Researcher: The target is 3-dehydroquinate dehydratase from Bacteroidota: MNVFIINGVNLGQLGTREVDIYGHLSFDEYLRDLVNQYPDVNIDYLQEDDEGELAQAIAEARDYAGIILNPGAFTHTSVAVADAIRTTPCPVVEVHLSNIFGREPYRLRNMVSSYCIGSICGLGLDGYRLALEHILKKCSTR

The starting binder is: SWRRDAFKNEAAIEALKEAAAKEFGVSVDELTLNAKFKGPDEPSIAGFRLSKPLPDGSPMVWAAKDKDGNIEPFTLPQ

Modeller: All structures and binding effects here are computed, not measured.

Researcher: The first round swaps binder residues with A35I and K36I. A35 rests on target V35, while K36 salt-bridges target D44 and pairs backbones with I43 and Y45. How would the variant fare?

Modeller: Likely far worse than the start, with no reliable pose. Crowding at position 35 or losing the salt bridge could be responsible.

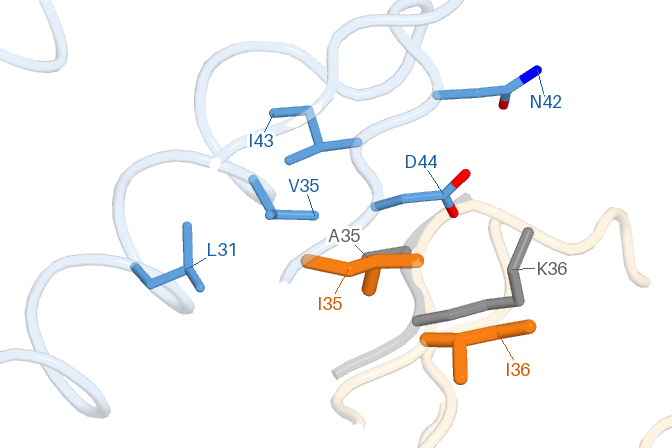
A35I and K36I by target V35, I43 and D44, with old side chains gray, new ones orange and target residues blue. In every panel, a dashed line is a polar contact in that particular model; a bond that most other predictions lack is treated as absent in the text.

Researcher: Tighter or looser after G39S and L76V? G39 has no stable contact, and L76 lies against target R32.

Modeller: Tighter, in the prediction, so this becomes the parent sequence. S39 only grazes the target, while V76 meets target R32, D33 and N36. The shorter side chain may fit this helix better, though either swap could contribute.

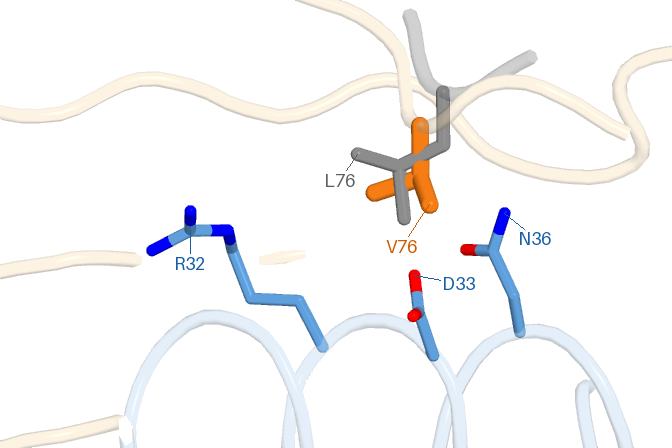
L76V by target R32, D33 and N36.

Researcher: Would ordering K38Y with E42F give me a better binder? K38 pairs backbones with target Y45 and Q47 and touches L46; E42 sits near the like-charged target D28.

Modeller: No, a predicted equivalent, so the parent sequence stays. Y38 keeps those contacts, and F42 lies against target D28 and Y45. Contacts lost elsewhere may offset any relief from repulsion.

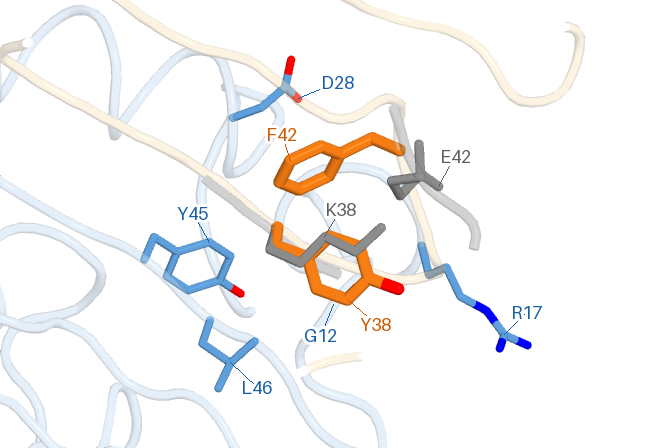
K38Y and E42F by target D28, Y45 and L46.

Researcher: Does binding get worse or better with K36P and P40D? K36 holds target D44 and the Y45 backbone; P40 leans on target Q47 and E48.

Modeller: Much worse, most likely. P36 only brushes the target strand, and D40 finds no lasting partner. Proline has neither a positive charge nor a backbone NH, which probably undermines strand pairing.

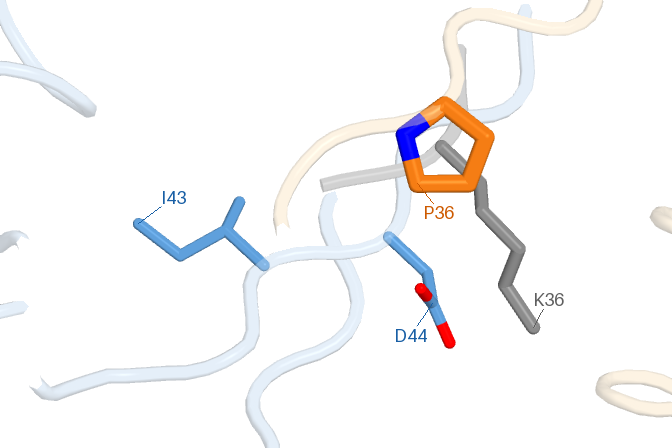
K36P by target I43 and D44.

Researcher: How would F37H with S39G compare? F37 nestles among target L31, R32, V35 and Y45, while S39 skims Y45 and Q47.

Modeller: Likely far worse than the parent sequence, with no dependable pose. The starting binder tolerates G39, so I suspect polar histidine suits this largely hydrophobic patch poorly.

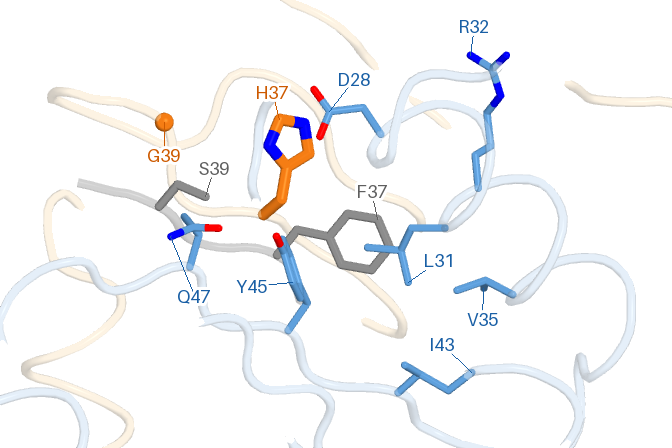
F37H and S39G by target L31, V35, Y45 and Q47.

Researcher: Tighter or looser after K36F and W62S? K36 bridges to target D44; W62 covers target R32 and V35 and hydrogen-bonds to N36.

Modeller: Far looser, by prediction, and no convincing complex emerges. Removing either the charge pair or the broad tryptophan surface could explain it.

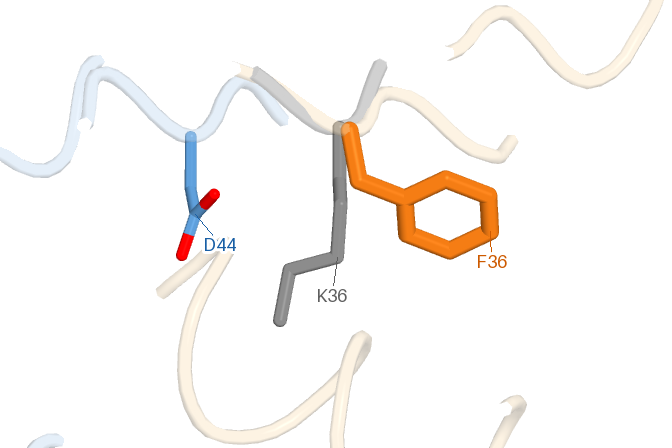
K36F by target D44, overlaid on the parent sequence's pose.

Researcher: Would R3V with A35K give me a better binder? R3 grazes target E60 and R62, and A35 sits lightly against target V35 and the N42 to D44 stretch.

Modeller: No, a much worse one is predicted, without a trustworthy pose. Both larger residues at position 35 accompany steep declines, hinting at limited room, though neither appears alone.

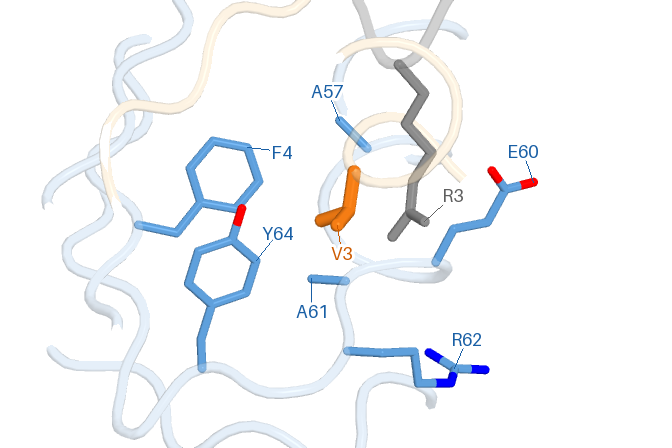
R3V by target E60 and R62, overlaid on the parent sequence's pose.

Researcher: Worse or better with P40E and E42K? P40 touches target Q47 and E48, and E42 faces the acidic target D28.

Modeller: Better, most likely, and both enter the parent sequence. K42 salt-bridges target D28 and hydrogen-bonds to the G12 backbone, plausibly turning repulsion into attraction. E40's backbone bonds to target Q47, although its charge lies near E48 and D49. The two swaps' contributions can't be separated.

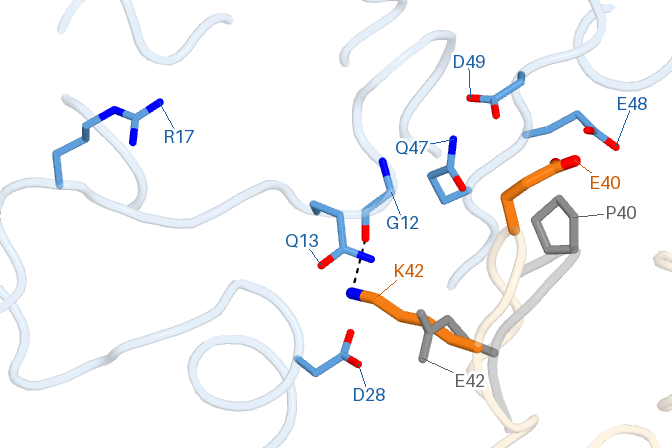
P40E and E42K by target G12, D28, Q47, E48 and D49.

Researcher: How would K36G with V76I fare? K36 binds target D44 and the I43 and Y45 backbones; V76 touches target R32.

Modeller: Likely worse, so the parent sequence stands. G36 preserves the backbone bonds, and I76 still meets target R32. The D44 salt bridge disappears, suggesting the lysine side chain matters, though contacts at the binder's N-terminus also go.

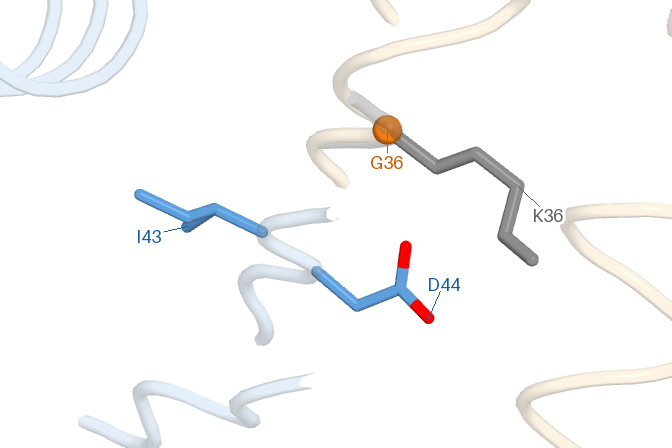
K36G by target I43 and D44.

Researcher: Tighter or looser after F37P and R49M? F37 fills the patch around target L31 and Y45; R49 hydrogen-bonds to the target V35 backbone and lies on P39.

Modeller: Much looser, the prediction says, with no credible pose. Proline may distort the binder's pairing strand, and methionine cannot supply arginine's hydrogen bond.

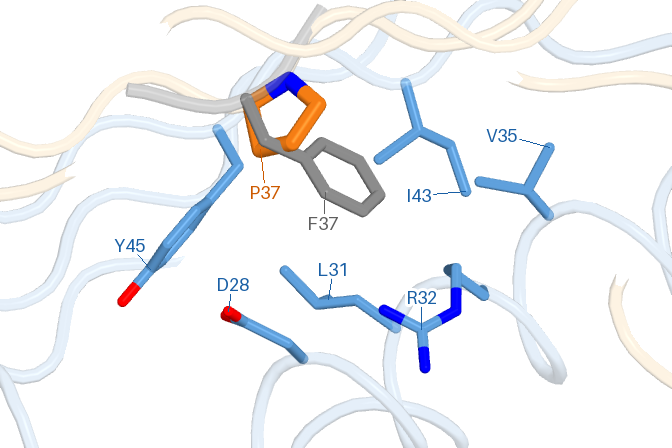
F37P by target L31, V35 and Y45, overlaid on the parent sequence's pose.

Researcher: Would ordering L33V with R49P get me a better binder? L33 hardly reaches target N42, and R49 contacts target V35 and P39.

Modeller: No, it is expected to be far worse, and its placement is uncertain. Proline removes the side-chain hydrogen bond and may disrupt the binder's second strand, though L33V could contribute.

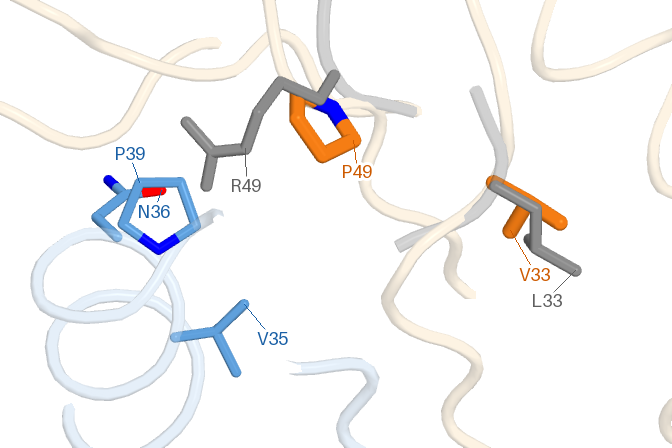
R49P and L33V by target V35, N36 and P39.

Researcher: Does binding get worse or better with N34H and S39T? N34 hydrogen-bonds to target V41, N42 and I43; S39 touches target Q47.

Modeller: Worse, most likely, so neither stays. H34 retains those bonds and adds contact with target P39, while T39 rests on target Y45. These local contacts don't explain the decline, but binder R4 loses its hold on target Q56 and E60.

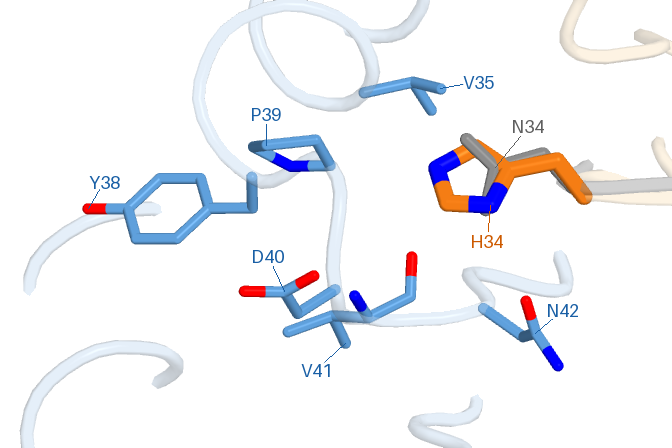
N34H by target P39, V41 and N42.

Researcher: How would R3K with R49M fare? R3 just skirts target Q47 and E48, while R49 bonds to the target V35 backbone and covers P39.

Modeller: Likely far worse than the parent sequence. K3 has no stable contact, and M49 still covers target P39 but loses the hydrogen bond. Since R3 touches so little, that bond is my main suspect, although binder R4 also loses contacts.

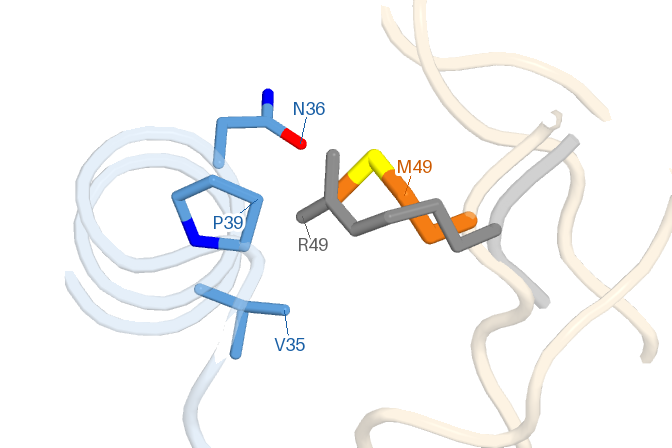
R49M by target V35, N36 and P39.

Researcher: Tighter or looser after R3H and E40D? R3 is peripheral, and E40 bonds through its backbone to target Q47 and touches D49.

Modeller: Neither, really, as modelled, so the parent sequence is unchanged. H3 makes no lasting contact. D40 keeps the Q47 link and bonds to the target D49 backbone, but remains an acid among acids, which may explain the tie.

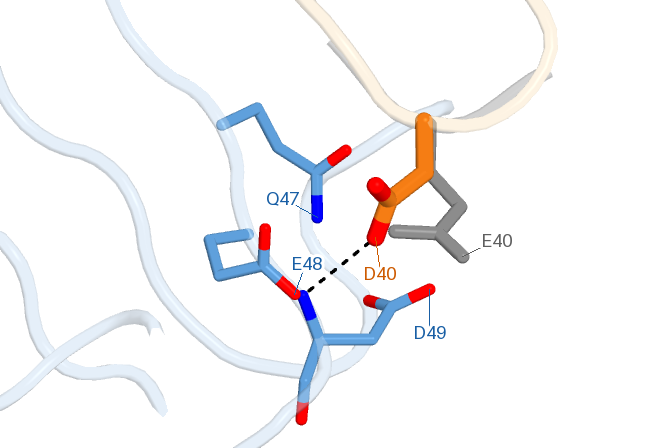
E40D by target Q47, E48 and D49.

Researcher: Would F37W with E40D give me a better binder? F37 contacts target L31, R32, V35 and Y45; E40 sits against target Q47 and D49.

Modeller: No, a far worse one is predicted. W37 adds contacts with target I43 and D44, but binder K36 loses its backbone pairing with I43, and binder A35 leaves target V35. D40 sits much as in the previous round, where it appears harmless, so tryptophan's bulk probably displaces the strand.

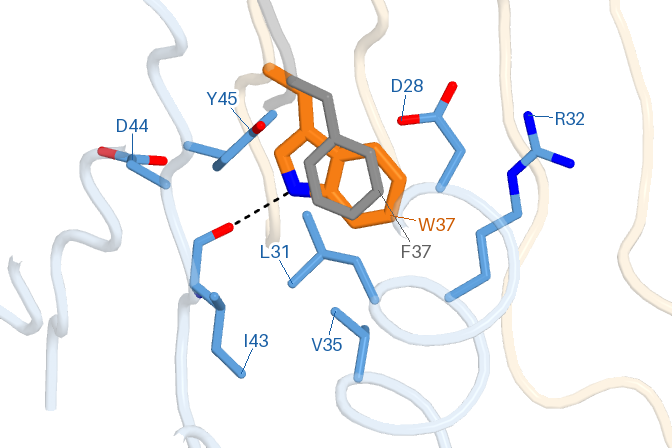
F37W by target L31, V35, I43, D44 and Y45.

Researcher: Worse or better with A6I and F37I? A6 has no regular partner, and F37 occupies that same target patch.

Modeller: Better, most likely, and both carry forward. I6 stays off the target, and I37 touches just target L31 and Y45, while binder K36 and E40 gain backbone hydrogen bonds. A compact, strand-favoring hydrophobe may let the strands pair more closely, though A6I could help indirectly.

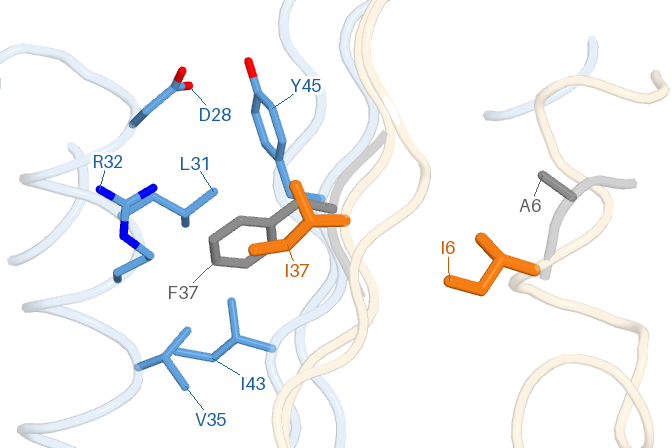
F37I and A6I by target L31, V35 and Y45.

Researcher: Which design comes out best overall?

Modeller: That last one, carrying A6I, F37I, G39S, P40E, E42K and L76V, is predicted to bind far better than the start, with a confidently modelled interface: SWRRDIFKNEAAIEALKEAAAKEFGVSVDELTLNAKIKSEDKPSIAGFRLSKPLPDGSPMVWAAKDKDGNIEPFTVPQ

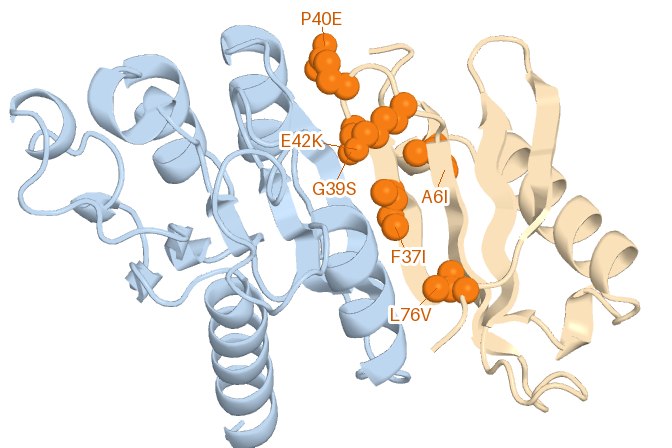
The final complex, with the target pale blue, the binder pale orange and changed side chains as orange spheres.

Researcher: What does this target want from a binder?

Modeller: The predictions favor backbone pairing between binder positions 34 to 40 and the target strand from I43 to Q47. Along it, they favor small alanine at 35, lysine at 36 facing target D44, and a compact hydrophobe at 37 against target L31 and Y45. Positions 38 and 40 seem more forgiving, probably because they bond largely through their backbones.

Around that strand, they favor lysine at 42 for target D28, arginine at 49 for the backbone near target V35, and W62 over target R32 and V35. Binder R4 and F7 also contact target E53 and F4, respectively, but no swap probes them.

They disfavor proline at 36, 37 or 49, larger residues at 35, histidine or tryptophan at 37, and losing K36 or R49. Because the swaps come in pairs, each preference is an inference.